# Shaping an antibody Fv against a Bacteroidota acyl-CoA thioesterase

A lysine in a loop of the target, an acyl-CoA thioesterase from Bacteroidota, meets both chains of the antibody. It offers two kinds of chemistry: a hydrocarbon stem to pack against and a charged tip to pair with.

Target sequence: MDIDLSTFKFSFPIQMRWSDMDPLGHANNGIYVTYFEIARGKYMIEACPNWNWEKDMFLIASVTVDFHRELLLTAEDAKVHIRTSDIGNKSFVLDYVITSVKNGETIIHASGNTTQIMFDMKSRKTIKIPNWVRASLIDFDNVVTDVS

Starting Fv: VH: EVQLQESGPSLVKPSQTLSLTCSVTGDSLTTGRSSWIRKFPGNKLEYMGYILSFGNTFYHPSLKSRISITRDTSKNQYYLQLNSVTTEDTATYYCARRGGEYWGQGTSVTVSS VL: DIVLTQSPATLSVTPGDSVSLSCRASQSVLELLHWYQQKSHESPRLLIKYTNQLMSGIPSRFSGSGSGTDFTLSINSVETEDFGMYFCQQVLGDPKTFGGGTKLEIK

Computed backbone of the complex, before any changes:
Amino acid sequence: MDIDLSTFKFSFPIQMRWSDMDPLGHANNGIYVTYFEIARGKYMIEACPNWNWEKDMFLIASVTVDFHRELLLTAEDAKVHIRTSDIGNKSFVLDYVITSVKNGETIIHASGNTTQIMFDMKSRKTIKIPNWVRASLIDFDNVVTDVS
Amino acid sequence: EVQLQESGPSLVKPSQTLSLTCSVTGDSLTTGRSSWIRKFPGNKLEYMGYILSFGNTFYHPSLKSRISITRDTSKNQYYLQLNSVTTEDTATYYCARRGGEYWGQGTSVTVSS
Amino acid sequence: DIVLTQSPATLSVTPGDSVSLSCRASQSVLELLHWYQQKSHESPRLLIKYTNQLMSGIPSRFSGSGSGTDFTLSINSVETEDFGMYFCQQVLGDPKTFGGGTKLEIK
Repeated sequence: MDIDLSTFKFSFPIQMRWSDMDPLGHANNGIYVTYFEIARGKYMIEACPNWNWEKDMFLIASVTVDFHRELLLTAEDAKVHIRTSDIGNKSFVLDYVITSVKNGETIIHASGNTTQIMFDMKSRKTIKIPNWVRASLIDFDNVVTDVS
Repeated sequence: EVQLQESGPSLVKPSQTLSLTCSVTGDSLTTGRSSWIRKFPGNKLEYMGYILSFGNTFYHPSLKSRISITRDTSKNQYYLQLNSVTTEDTATYYCARRGGEYWGQGTSVTVSS
Repeated sequence: DIVLTQSPATLSVTPGDSVSLSCRASQSVLELLHWYQQKSHESPRLLIKYTNQLMSGIPSRFSGSGSGTDFTLSINSVETEDFGMYFCQQVLGDPKTFGGGTKLEIK
């Protein structure tokens, strides 16, 4: 795995709770997906300024999580980093990295990705990524695409 | 009614640090990106960098070693610090928000001994 | 860096004339190009984003077109309030860059 955090413009702090932890004091494996989801909600608003969750929607087609180091409740400065790494016709891929800081050094706890498929709530169908969404994501994360 | 206002010194000596403040009303710094842009004599514009709503920053590569953009959300202000200035940093400095939808009126800064 | 070349540098016109301002990019920027107006002693104003999306409150006499490397800002029937500087900005690559500007002046 080759993670370069300098390519991630967006990060969002993780609000860890005692209830997120397993009996060993480590964040439950499943809670990382929840951390991704919370941060993704903020990411869309930041990356796409006209994004409105009441009108704009996507479905999640896939989720992957790779666990690197266990995350403790006592971790300092825990964050989720998100970038758009690929944009297709109806779908786009978000990459995630979960970090904390220890002794001034960044610790990588988890990484993963999700695939979002654009969805129209009125017609209840998957749709092409609207041009304004596509342009906003490319602008925000400098995504290189072959455009036709 | 979103309003941005730059403030700071109009004259700075070479090798000193330029510090500017952008005061924002009618909009919260907890949403949208906050940018600094400058216009040189001769009408050349340069996008200096920005800070995101959650504190992440992006800086123009040529400025990265000497630029800092920070904010104070409780005061609804964000700041530019440019270290080790030279006469080539003489410009009108603008704060801008939401990708250029809102601009301050600009503040003229001269770097001269 | 992606270089944007605006032409002409100066355009002298009479109110009522229709004009076109050119912005040429050193490489394709897709449709990721913005246009700004800056009048004397004022801050820049975003007119058009992403080639052809007119900002709210901007008169319909302004329009944008182009793609890839060649972009045009058109002003149909210039009004006295339109004189000033016009800048293009590409937002595909980092660093984001501006063109050198076109001065629209009365003559």

All structures and binding outcomes here are predictions, with no experimental measurements behind them. Numbering runs sequentially along each chain, and binder residues are marked heavy or light.

The lysine is target Lys9. Heavy Leu52, Asn56 and Phe58 lie against it, heavy Tyr50 hydrogen-bonds to it, and light Asp94 forms a salt bridge with it. Heavy CDR-H2 also reaches the target strand from Phe10 to Phe12 and the helical Glu46. The light chain covers a target helix bearing Ala135, Ile138 and Asp139.

Each trial alters the best design so far, called the parent sequence.

## Trial 1: light p.Leu92Ile and p.Gly93Ser

In CDR-L3, light Leu92 only grazes target Ile138 and Asn142, and light Gly93 grazes Asn142. The predicted binding verdict for the pair is an improvement.

The new residues remain just as peripheral, although light Leu32 gains contact with target Asp139. The loop may settle differently, but neither change can be credited alone. Both are carried forward.

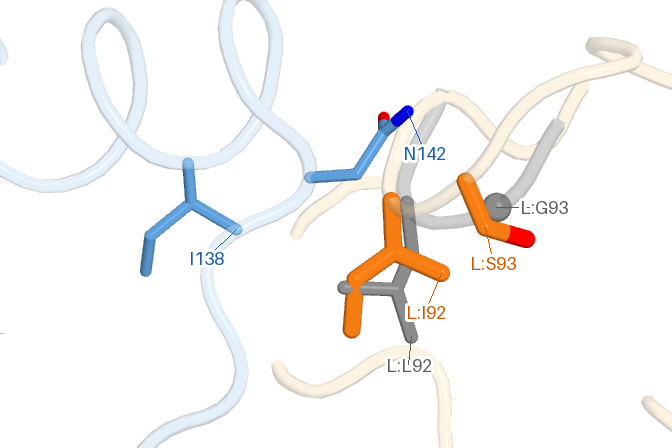
Light p.Leu92Ile and p.Gly93Ser beside target Ile138 and Asn142, with old side chains gray, new ones orange and target residues blue. Throughout, dashed lines are the polar contacts of just the one model drawn; some don't hold up in repeat predictions, and the text doesn't count them.

## Trial 2: heavy p.Ser53Ile and p.Phe54Leu

In CDR-H2, heavy Ser53 hydrogen-bonds to target Glu46, while heavy Phe54 rests against target Phe10, Phe12 and Lys42. If these changes were made, binding would probably be severely compromised.

The variant cannot be placed reliably on the target. Losing the hydroxyl, the aromatic ring or both could be responsible, and the parent sequence stays.

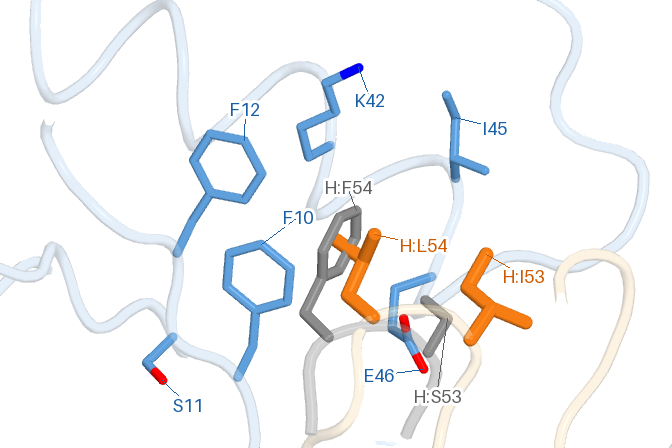
Heavy p.Ser53Ile and p.Phe54Leu with target Phe10, Phe12, Lys42 and Glu46.

## Trial 3: heavy p.Gly32Tyr and p.Asn56Asp

Heavy Gly32, in CDR-H1, brushes target Glu46. Heavy Asn56, in CDR-H2, lies against target Lys9 and Phe10 and hydrogen-bonds to the backbone and side chain of Ser11. Against the target, this form is predicted to perform far worse than the parent sequence.

No trustworthy pose emerges. Added bulk and added negative charge are both plausible causes that this trial cannot separate. Neither change is kept.

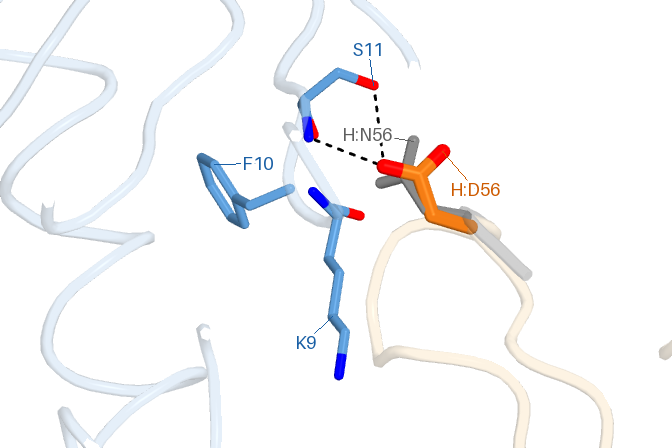
Heavy p.Asn56Asp with target Lys9, Phe10 and Ser11.

## Trial 4: heavy p.Phe54Lys and light p.Leu32Arg

Heavy Phe54 contacts target Phe10, Phe12 and Lys42, and light Leu32, in CDR-L1, contacts target Ala135, Ile138 and Asp139. Compared with the parent sequence, this variant's predicted binding is judged far worse.

Its placement is uncertain. Each change puts a charge where a hydrophobic side chain packs, which probably costs favorable interactions with water. Both are dropped.

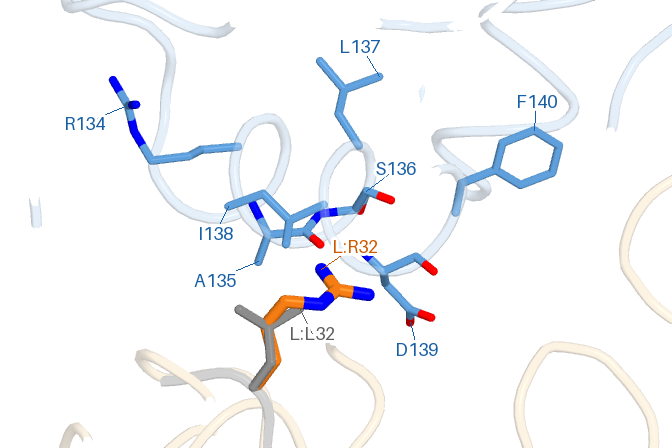
Light p.Leu32Arg, laid onto the parent's pose, with target residues Arg134 through Phe140.

## Trial 5: heavy p.Asn56Phe

Heavy Asn56 touches target Lys9 and Phe10 and hydrogen-bonds to Ser11. Modeled against the target, the phenylalanine variant shows a gain in predicted affinity.

Heavy Phe56 lies against target Lys9 and gives up the Ser11 bonds. Elsewhere, the heavy Gly32 backbone gains a hydrogen bond to target Glu46, while light Lys96 loses both its bond to target Asn142 and its closeness to the like-charged Lys9. A ring against the lysine's stem, together with these shifts, may outweigh the lost polar contacts. The change is kept.

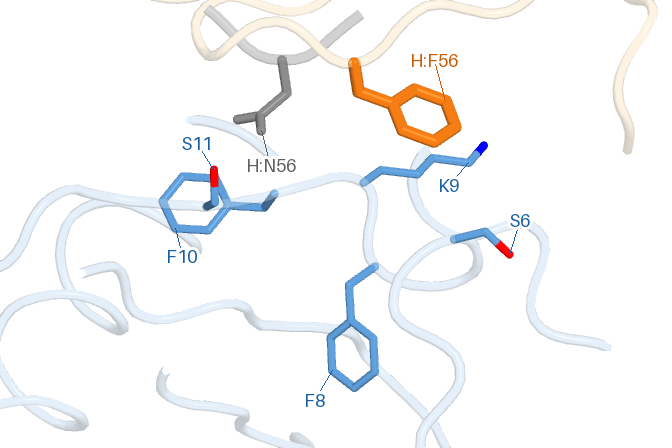
Heavy p.Asn56Phe with target Ser6 and Phe8 through Ser11.

## Trial 6: heavy p.Tyr50Leu

Heavy Tyr50, in CDR-H2, hydrogen-bonds to target Lys9. Modeling suggests that leucine here greatly loosens binding relative to the parent sequence.

No dependable complex is found. Leucine is shorter and has no hydroxyl, so it presumably cannot engage the lysine in the same way. Tyrosine stays.

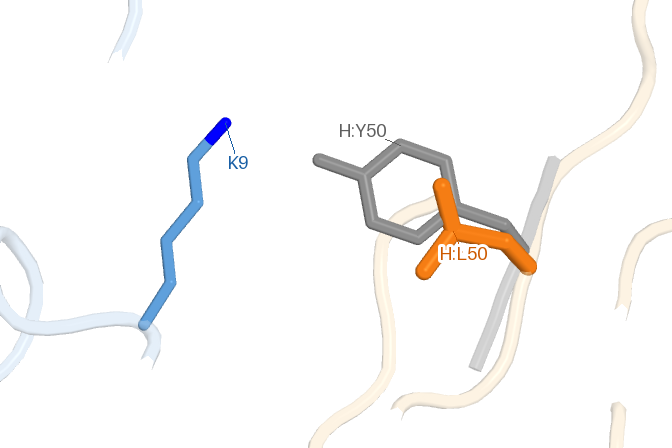
Heavy p.Tyr50Leu, laid onto the parent's pose, with target Lys9.

## Trial 7: light p.Asp94His

Light Asp94, in CDR-L3, forms a salt bridge with target Lys9. The computed verdict on histidine is much weaker binding.

The new contacts cannot be assigned with confidence. Histidine is mostly uncharged at neutral pH, so the lysine probably loses its countercharge. The change is set aside.

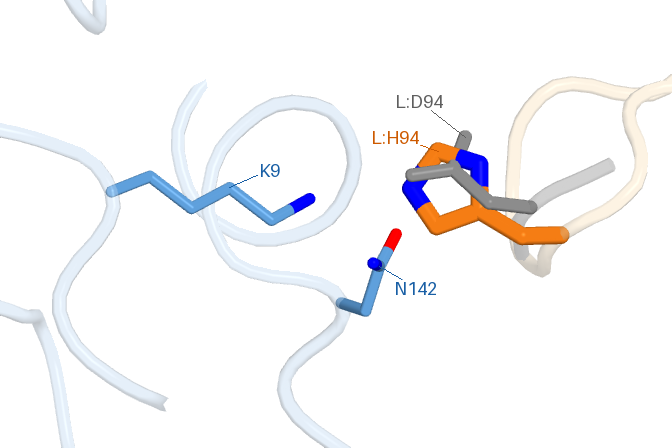
Light p.Asp94His, laid onto the parent's pose, with target Lys9 and Asn142.

## Trial 8: light p.Leu32Asn

Light Leu32 sits on the target helix at Ala135, Ile138 and Asp139. If asparagine replaced it, binding would probably be greatly impaired.

The prediction settles on no reliable arrangement. Asparagine is close to leucine in shape but polar, which suggests that this patch prefers a hydrocarbon surface. Leucine is retained.

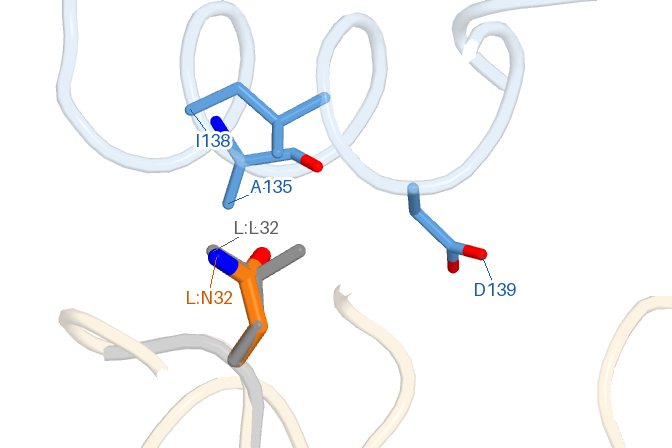
Light p.Leu32Asn, laid onto the parent's pose, with target Ala135, Ile138 and Asp139.

## Trial 9: heavy p.Gly32Arg and light p.Leu32Tyr

Heavy Gly32 bonds through its backbone to target Glu46, and light Leu32 covers target Ala135, Ile138 and Asp139. Against the target, this form is expected to perform far worse than the parent sequence.

Its binding geometry is unresolved. Both replacements are larger, so crowding at either position could explain the result. Neither is carried forward.

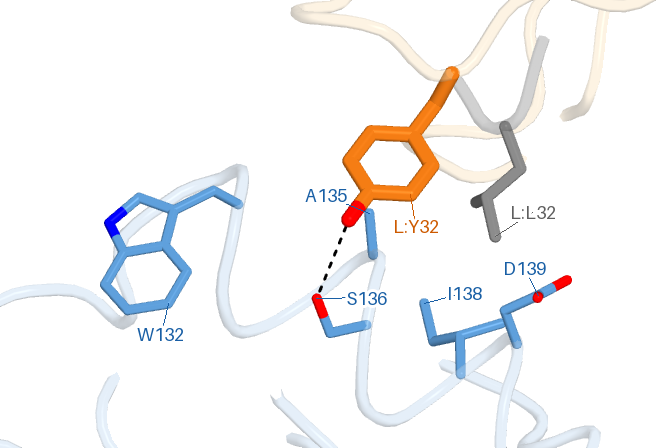
Light p.Leu32Tyr with target Trp132, Ala135, Ser136, Ile138 and Asp139.

## Trial 10: light p.Leu32Ser

Serine replaces light Leu32, the partner of target Ala135, Ile138 and Asp139. Set against the parent sequence, the variant's computed binding is judged much worse.

There is no credible pose to inspect. Serine is probably too small and polar to cover the patch, consistent with the asparagine result. The parent sequence stands.

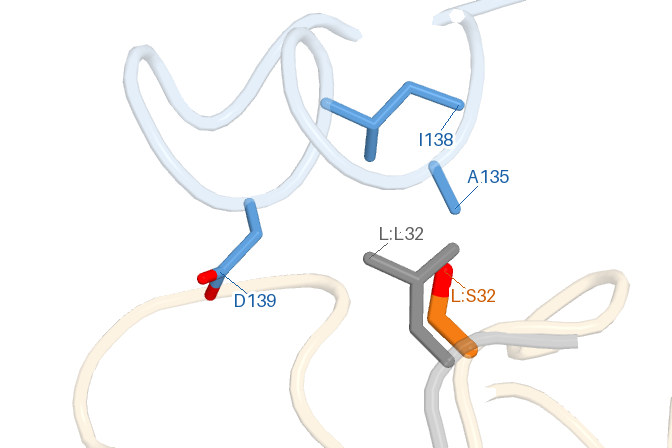
Light p.Leu32Ser with target Ala135, Ile138 and Asp139.

## Trial 11: heavy p.Gly32Tyr

Heavy Gly32, whose backbone hydrogen-bonds to target Glu46, now changes alone. Assessed against the target, this variant shows a large loss in predicted affinity.

It has no reliable placement and is discarded. The position may lack room for a ring, or need a backbone shape that glycine adopts easily. This change could therefore account for trial 3, leaving the effect of heavy p.Asn56Asp unknown.

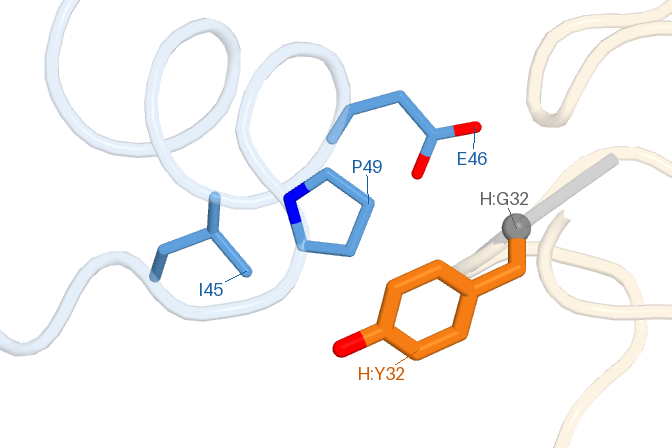
Heavy p.Gly32Tyr, laid onto the parent's pose, with target Ile45, Glu46 and Pro49.

## Trial 12: light p.Asp94Phe

Light Asp94 pairs its negative charge with target Lys9. The model suggests that phenylalanine sharply loosens binding relative to the parent sequence.

The complex is too uncertain to read. Like histidine, phenylalanine removes the carboxylate and adds a ring, so the lost salt bridge is a likely shared cause, though bulk may contribute. Aspartate stays.

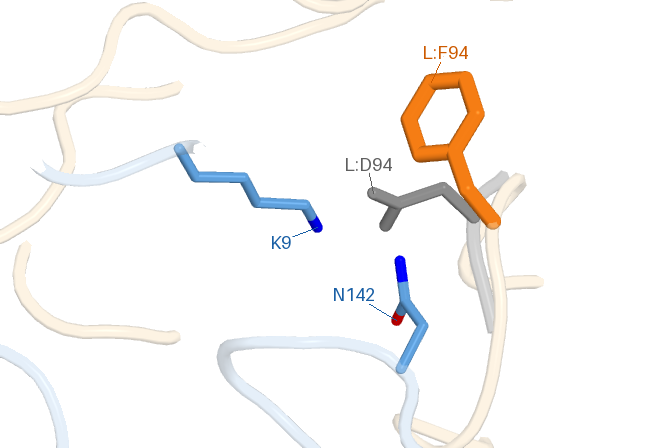
Light p.Asp94Phe, laid onto the parent's pose, with target Lys9 and Asn142.

## Trial 13: light p.Lys96Arg

Light Lys96, in CDR-L3, forms a salt bridge with target Asp139 and hydrogen-bonds to its backbone. The predicted verdict on arginine is improved binding.

Light Arg96 preserves both interactions, but also comes near the like charge of target Lys9, so the contacts alone do not explain the gain. Its flat guanidinium group may offer better hydrogen-bond geometry. The change is kept.

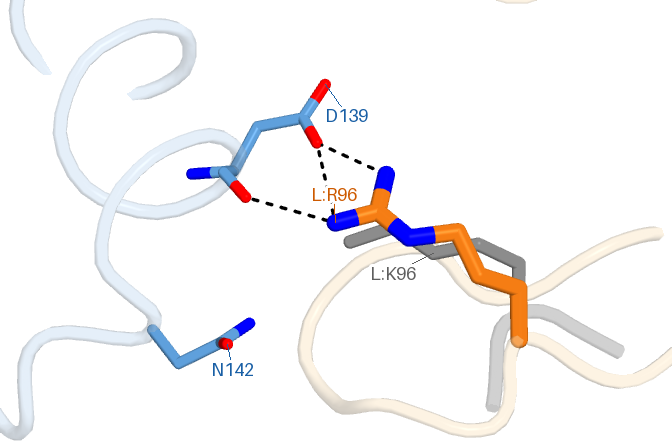
Light p.Lys96Arg with target Asp139 and Asn142.

## Trial 14: heavy p.Gly100Asp

Heavy Gly100, in CDR-H3, makes no consistent contact with the target. If it became aspartate, binding would probably be weakened.

The aspartate finds no steady partner either, so contacts give no explanation, though an effect on loop shape is possible. Glycine is retained.

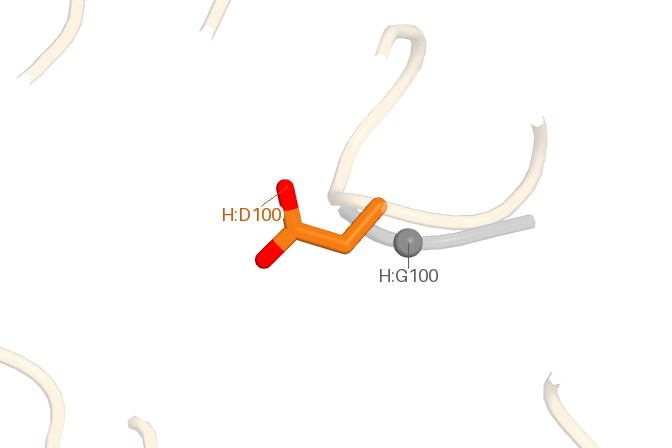
Heavy p.Gly100Asp, with no target residue near enough to draw.

## The resulting design

The best design, from trial 13, combines heavy p.Asn56Phe with light p.Leu92Ile, p.Gly93Ser and p.Lys96Arg. It is predicted to bind far better than the starting Fv, and its interface is modeled with confidence.

Final Fv: VH: EVQLQESGPSLVKPSQTLSLTCSVTGDSLTTGRSSWIRKFPGNKLEYMGYILSFGFTFYHPSLKSRISITRDTSKNQYYLQLNSVTTEDTATYYCARRGGEYWGQGTSVTVSS VL: DIVLTQSPATLSVTPGDSVSLSCRASQSVLELLHWYQQKSHESPRLLIKYTNQLMSGIPSRFSGSGSGTDFTLSINSVETEDFGMYFCQQVISDPRTFGGGTKLEIK

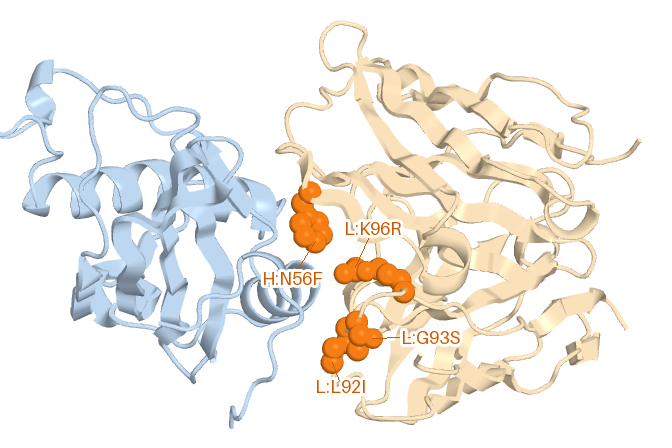
The whole final complex, with the target pale blue, the binder pale orange and side chains that differ from the start as orange spheres.

## What this target wants from a binder

Around target Lys9, the predictions favor an acid at light 94, a hydrogen-bonding tyrosine at heavy 50, and hydrophobic packing from heavy Leu52 and Phe56. The hydrogen bonds from heavy 56 to target Ser11 appear dispensable.

At target Asp139, they favor arginine over lysine at light 96. Heavy Arg33 adds a salt bridge and light Tyr50 a hydrogen bond in the final model, although neither is tested. The neighboring helix surface favors a hydrophobic leucine at light 32.

Near target Glu46, the favored design keeps heavy Gly32 and Ser53, with heavy Phe54 against target Phe10 and Phe12. Heavy 53 and 54 are tested only in paired changes, so their separate importance is less certain.

The predictions argue against polar replacements at light 32, bulk at heavy 32, and removing the polar partners of target Lys9. They also disfavor aspartate at heavy 100, even though that position has no steady contact with the target.